Engineer: The target is adenine phosphoribosyltransferase from Alphaproteobacteria.

Target sequence: MSDNADLAALIRNIPDHPKPGIMFRDVSSLLLDAGGYRTTIDRLAALVDPDTELVAGIEARGFIVASGIAYALGLGQLMLRKPGKLPGEKIGIDYTLEYGTDRIEMHVGHVKPDQKVLLVDDLIATGGTALAGLDLIRQGGGKVEQALFIVDLPDLGGAKKLRAQNIRVDALMGFNGD

Starting minibinder: GPLPPIEDDSMADRYLAVMVSKRKRDEREAEKKGGGAQEAATRRIDREFAEFMEEAREAARQFQEARAAQ

In silico complex, binder last:
Amino acid sequence: MSDNADLAALIRNIPDHPKPGIMFRDVSSLLLDAGGYRTTIDRLAALVDPDTELVAGIEARGFIVASGIAYALGLGQLMLRKPGKLPGEKIGIDYTLEYGTDRIEMHVGHVKPDQKVLLVDDLIATGGTALAGLDLIRQGGGKVEQALFIVDLPDLGGAKKLRAQNIRVDALMGFNGD
Amino acid sequence: GPLPPIEDDSMADRYLAVMVSKRKRDEREAEKKGGGAQEAATRRIDREFAEFMEEAREAARQFQEARAAQ
């Protein structure tokens, strides 16, 4: 899966969005295509460490990817959700973005001590949300040694921040400014 | 012009990503010009990015306020 050009070809490009001179890469068109979605999940699943015990997805588009990988591998899945979405006893973490702050949460006890958890989202950009997910799973007692994404935006440095946490990071494709 | 509505934090990250990429591309093109033309282009690039960041911070505040009201 060295370049995944077949999958990249399914991504719709939207010119001048959100501003003039921008080419926005719309991942939803890849997810809409049945073959594209299946191939995306199959290729991501092939990258997963074989001793992985749980797949964690970040709300909301990360659930799409995590559910597919978990199903393909016969694993359960963990939801990392925005505040107010999970009933019952939960833990959470606050984190800072370039333009504000946010929070994600998970249920107490849904990660077992030293359980090996794969972290997944559709896209990694600045890494703030992904780092928060990593930290939250570790706070719950789990181990995160790998993160997977469909798309990397290397100019924003999120994947580099995650790798600095001594985890393996892969994405099927990347987009830079040019 | 103003940003389209930001519906969640991951969309804000997407918009930041494309604007950073555009800034880098425009800076490379400005470097090819040199002299006064490069300086003028750089000022335009910096103003555009500053305006985007102001819009993004405002959108993020409004999104957080709406979520807290739930």

Analyst: All structures and binding effects here are computed by a model rather than measured.

Engineer: The first round changes binder Ser21 to Thr. What is the predicted effect on binding?

Analyst: None. Thr keeps a hydroxyl and adds a methyl group in the first helix, but neither version can be placed reliably on the target. The starting design remains the incumbent.

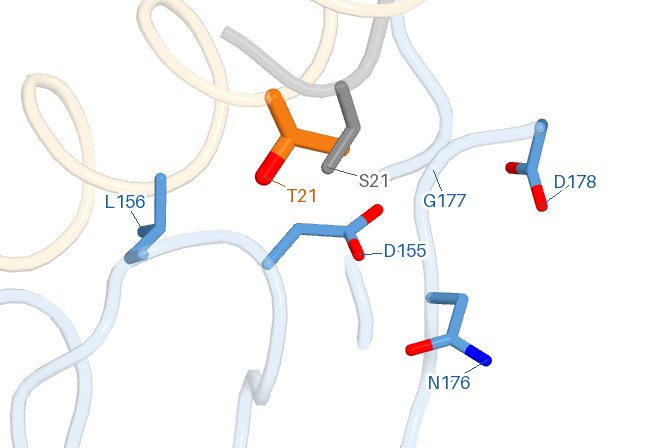
Binder Ser21 to Thr, with the old side chain gray, the new one orange and target residues, including Asp155 and Gly177, blue. Throughout, dashed lines are the polar contacts of just the one model drawn; a bond that most other predictions lack is treated as absent in the text.

Engineer: Tag binder Ser10 to Gln as better, worse or a tie.

Analyst: A predicted tie. This puts a longer polar side chain early in the first helix, and the binding geometry stays uncertain. Ser10 is kept.

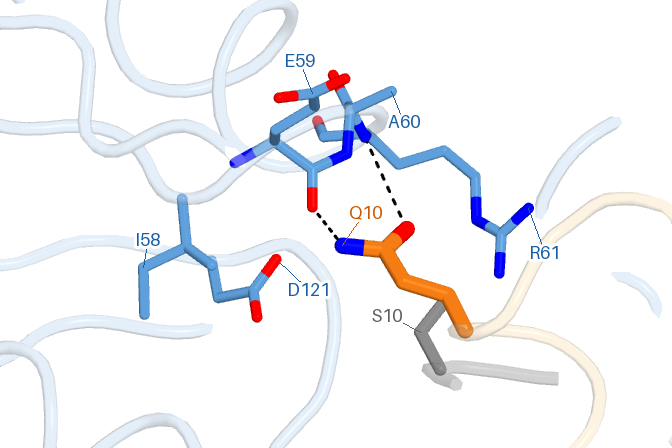
Binder Ser10 to Gln, with target Glu59, Arg61 and Asp121.

Engineer: What does binder Ala17 to Met do to binding?

Analyst: Predicted binding becomes weaker, so Ala17 stays. Met needs much more room midway along the first helix, but without a dependable complex for either design, no contact explains the loss.

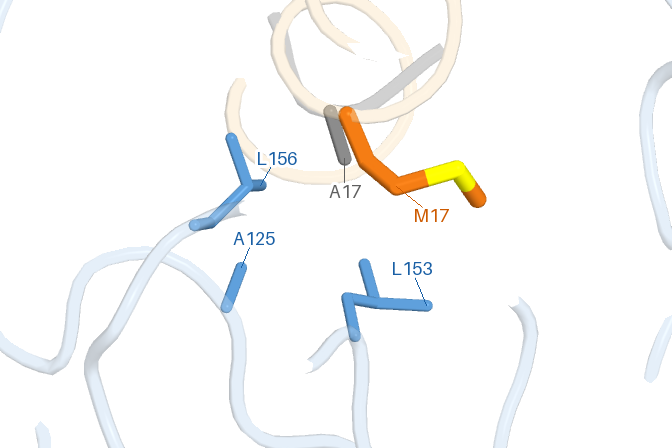
Binder Ala17 to Met, with target Ala125, Leu153 and Leu156.

Engineer: Is binder Ser10 to Thr likely to hurt the interaction?

Analyst: No, it is expected to stay about the same. Like Gln at this position, the branched Thr leaves the binder's placement unresolved. The incumbent stands.

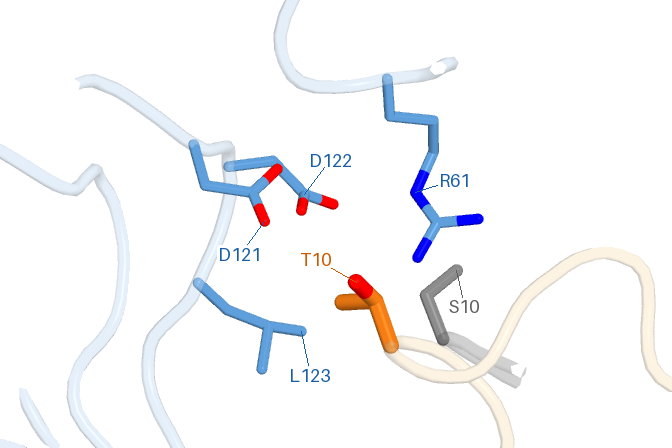
Binder Ser10 to Thr, with target Arg61, Asp122 and Leu123.

Engineer: Does binder Val18 to Gly gain or lose affinity against the incumbent?

Analyst: It gains predicted affinity, and the binder now has a credible position on the target. Gly18, in the first helix, only grazes target Ile22 and Met23. Glycine usually costs helix stability, so the likely benefit is clearance: removing the side chain may let the helix settle against the target. This design becomes the incumbent.

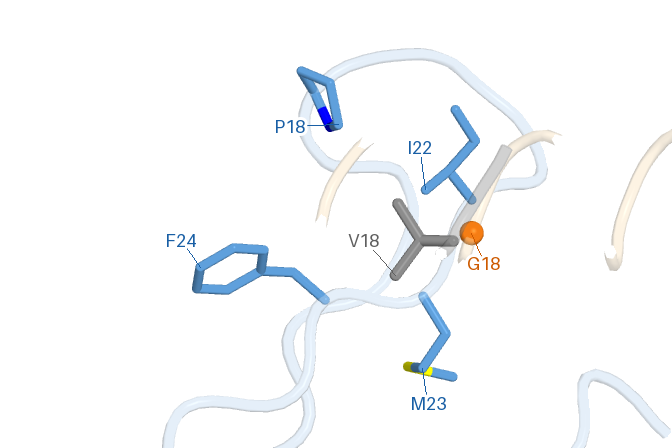
Binder Val18 to Gly, with target Ile22, Met23 and Phe24.

Engineer: Give me a verdict on the predicted effect of binder Asp13 to Asn.

Analyst: Decline. Asp13, in the first helix, hydrogen-bonds to target Tyr99 and rests against both that residue and target Ala125. Asn keeps only the Ala125 contact. The two are similar in size, which suggests that the carboxylate is the better partner for the tyrosine. Asp13 stays.

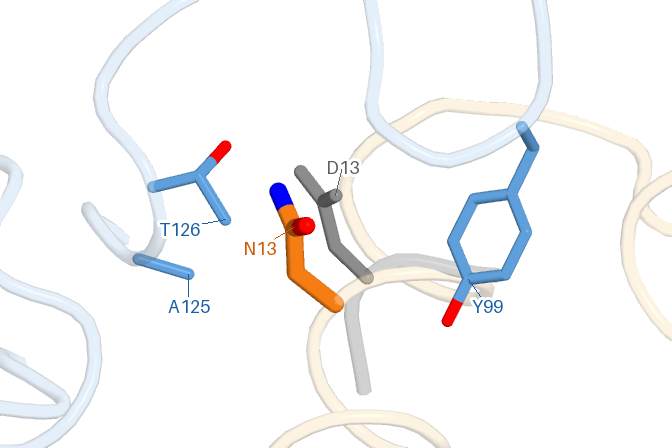
Binder Asp13 to Asn, with target Tyr99, Ala125 and Thr126.

Engineer: Is binder Lys24 to Tyr better, worse or a tie?

Analyst: Worse, by prediction. Lys24, farther along the first helix, forms a salt bridge with target Asp155. With Tyr, the modelled complex becomes unreliable. Losing the positive charge is a plausible cause, though the bulky ring could also contribute. Lys24 is retained.

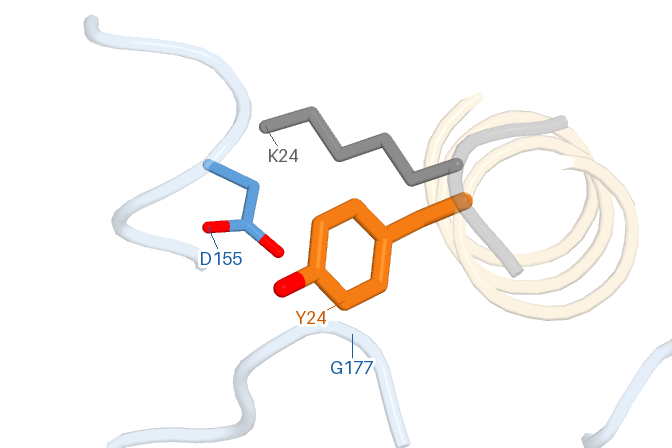
Binder Lys24 to Tyr, with target Asp155 and Gly177.

Engineer: What consequence does binder Arg14 to Trp have?

Analyst: Essentially none for computed binding. Arg14, in the first helix, lies against target Phe24 and Leu123, close to the like charge of target Arg61. Trp removes that repulsion, keeps both contacts and adds target Arg25, Val27, Val151, Leu153 and Phe175. Binder Met11 also reaches target Phe24, while binder Ser10 switches its hydrogen bond from target Arg61 to Asp122. The contacts don't explain why all this brings no gain. The mutation is not carried forward.

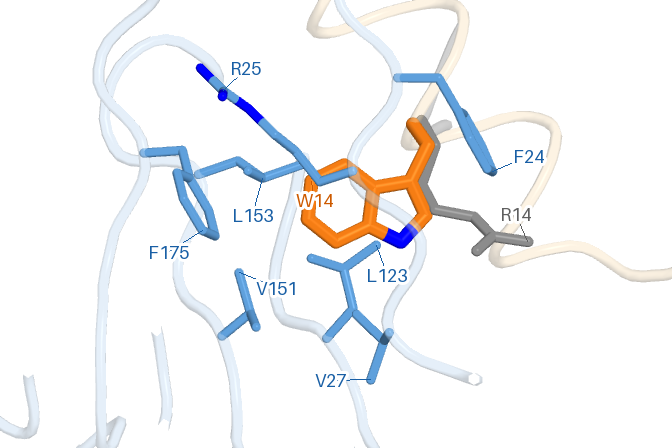
Binder Arg14 to Trp, with target Phe24, Leu123, Leu153 and Phe175.

Engineer: Would binder Ala17 to Val harm the interaction?

Analyst: Yes, the prediction is that it would. Ala17 nestles against target Leu153 and Leu156, whereas the Val design has no trustworthy placement. Since Met also fares worse, this spot probably has room only for a small side chain. Ala17 stays.

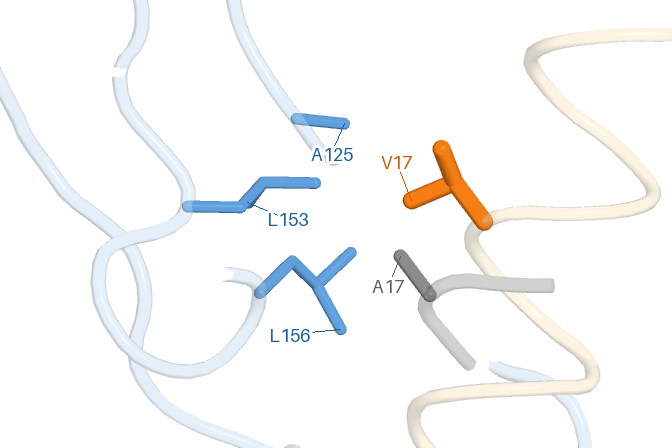
Binder Ala17 to Val, with target Ala125, Leu153 and Leu156.

Engineer: Is affinity gained or lost with binder Gly18 to Leu?

Analyst: It is lost in the model. Leu makes contact with target Ile22 and Phe24, and binder Met11, Met19 and Lys22 pick up target Phe24, Lys19 and Ile22, respectively. However, the salt bridge from binder Lys24 to target Asp155 disappears, as does the contact between binder Phe52 and target Lys19. With both Val and Leu ranking below Gly, bulk here seems to disturb how the binder sits. Gly18 is kept.

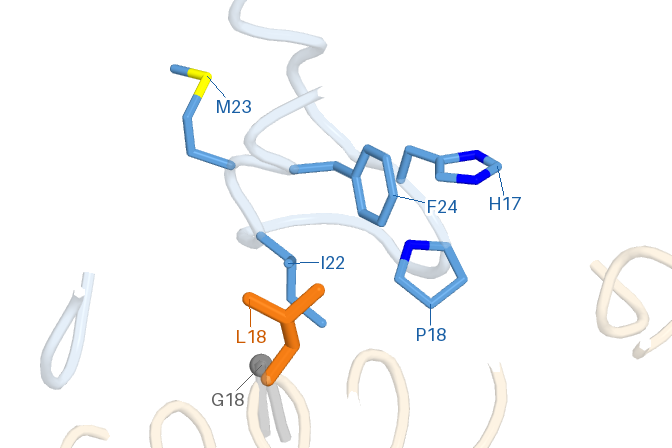
Binder Gly18 to Leu, with target Ile22, Met23 and Phe24.

Engineer: What is predicted for binder Lys22 to Ile?

Analyst: Decline. Lys22, in the first helix, lies along a target loop at Pro20 and Gly21, while Ile meets that loop at Gly21 and Ile22. Binder Arg25 loses its hydrogen bond to the backbone of target Gly21. New contacts from binder Asp9 to target Leu97 and binder Asp13 to target Thr126 apparently don't compensate. The flexible Lys may suit this loop better than a branched side chain, and it stays.

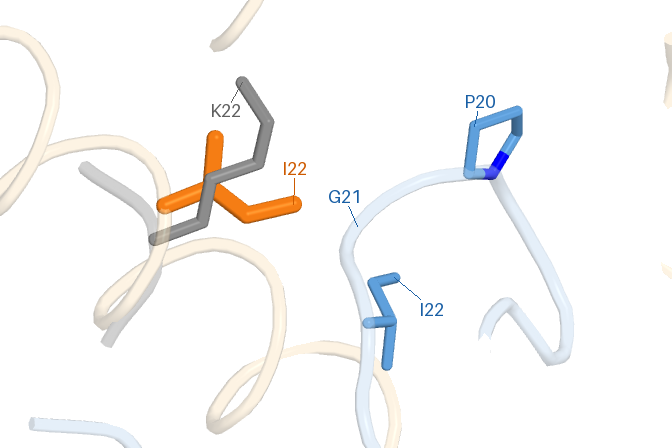
Binder Lys22 to Ile, with target Pro20, Gly21 and Ile22.

Engineer: How would you tag binder Ala60 to Phe: better, worse or tie?

Analyst: Better, as computed. Ala60, in the second helix, hardly reaches target Tyr99. The Phe ring extends across target Leu97, Tyr99, Gly100 and Asp102, probably covering surface that a methyl group leaves exposed. Phe60 joins Gly18 in the incumbent.

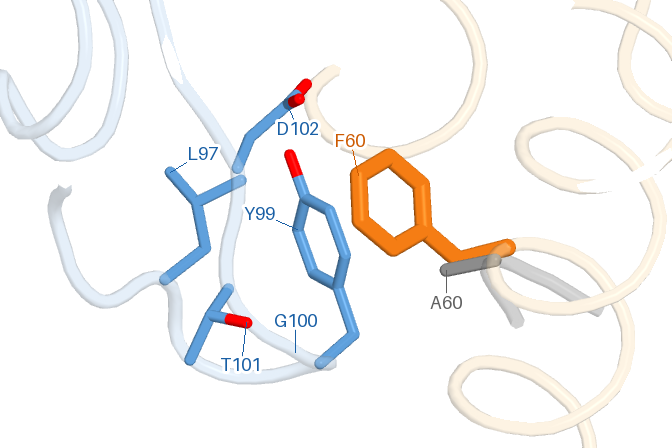
Binder Ala60 to Phe, with target Leu97, Tyr99, Gly100 and Asp102.

Engineer: What happens to binding with binder Asp9 to Glu?

Analyst: It is predicted to be about unchanged. From the start of the first helix, either acid forms a salt bridge with target Lys82 and sits near the like charge of target Asp102. The longer Glu adds hydrogen bonds to target Tyr95 and Thr129 and leans on target Tyr95 and Leu97, while binder Lys22 loses touch with target Pro20. The gains and costs may cancel. Asp9 remains.

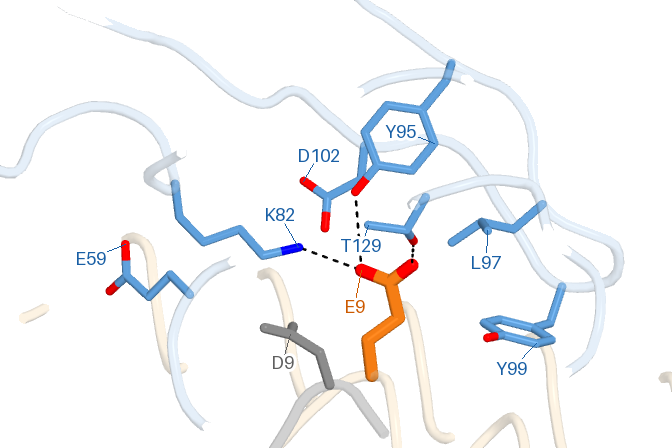
Binder Asp9 to Glu, with target Lys82, Tyr95, Asp102 and Thr129.

Engineer: Is binder Arg14 to Leu likely to hurt?

Analyst: No, it is expected to help. Arg14 in the incumbent hydrogen-bonds to the backbone of target Arg25 but remains near the positive target Arg61. Leu gives up that bond and fits against target Phe24, Arg25, Leu123 and Leu153, and binder Ser10 gains a hydrogen bond to target Asp122. Trp also removes the charge and brings that Ser10 bond, yet only ties in its earlier round, so the compact shape of Leu may be what suits this largely hydrophobic patch. Leu14 is carried forward.

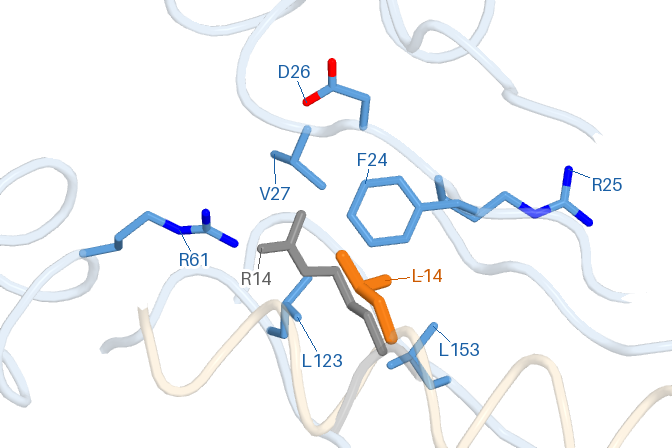
Binder Arg14 to Leu, with target Phe24, Arg25, Arg61, Leu123 and Leu153.

Engineer: Does binder Ala12 to Arg gain or lose affinity?

Analyst: It loses predicted affinity. Both side chains touch target Tyr99 from the first helix, and the differences appear in the second. Binder Phe60 trades target Leu97 for Thr101, and binder Gln64 loses its hydrogen bond to target Asp102. The long Arg may be nudging that helix out of place. Ala12 stays.

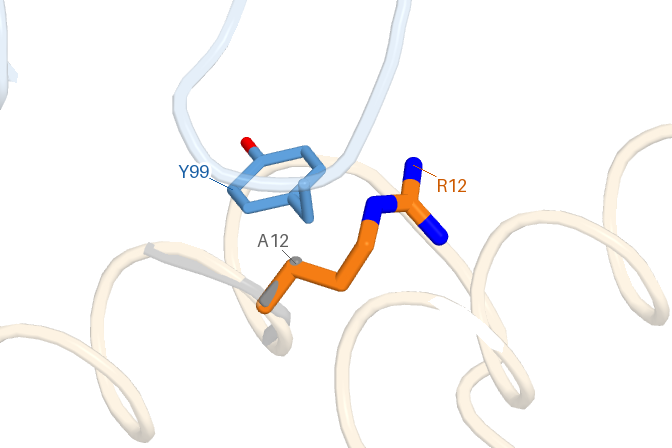
Binder Ala12 to Arg, with target Tyr99.

Engineer: Which design ranks highest overall?

Analyst: The one combining Val18 to Gly, Ala60 to Phe and Arg14 to Leu. It ranks far above the start in predicted binding, and its interface is modelled with confidence.

Final sequence: GPLPPIEDDSMADLYLAGMVSKRKRDEREAEKKGGGAQEAATRRIDREFAEFMEEAREAFRQFQEARAAQ

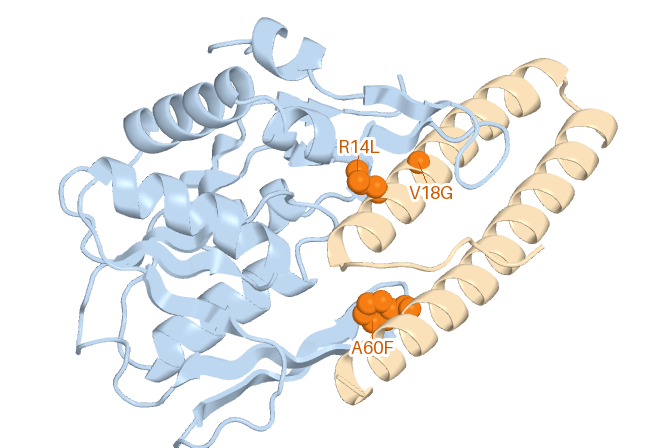
The whole final complex, with the target pale blue, the binder pale orange and the side chains that differ from the start as orange spheres.

Engineer: What does this target want from a binder?

Analyst: The predictions favor side chains sized to their sites. The binder's first helix carries most of the interface, with small residues preferred at Ala12, Ala17 and Gly18, and a medium hydrophobic one, Leu14, against target Phe24, Leu123 and Leu153. On the second helix, the aromatic Phe60 covers target Leu97 and Tyr99.

They also favor matched polar partners: binder Asp13 for target Tyr99, and binder Lys24 for target Asp155. Either acid at binder position 9 pairs with target Lys82, and binder Lys22 suits the loop around target Gly21.

They argue against bulk at binder positions 12, 17 and 18, Ile at 22, and the neutral replacements tried at 13 and 24. Extra contacts alone are a poor guide, because a mutation can add several and still leave predicted binding unchanged or weaker.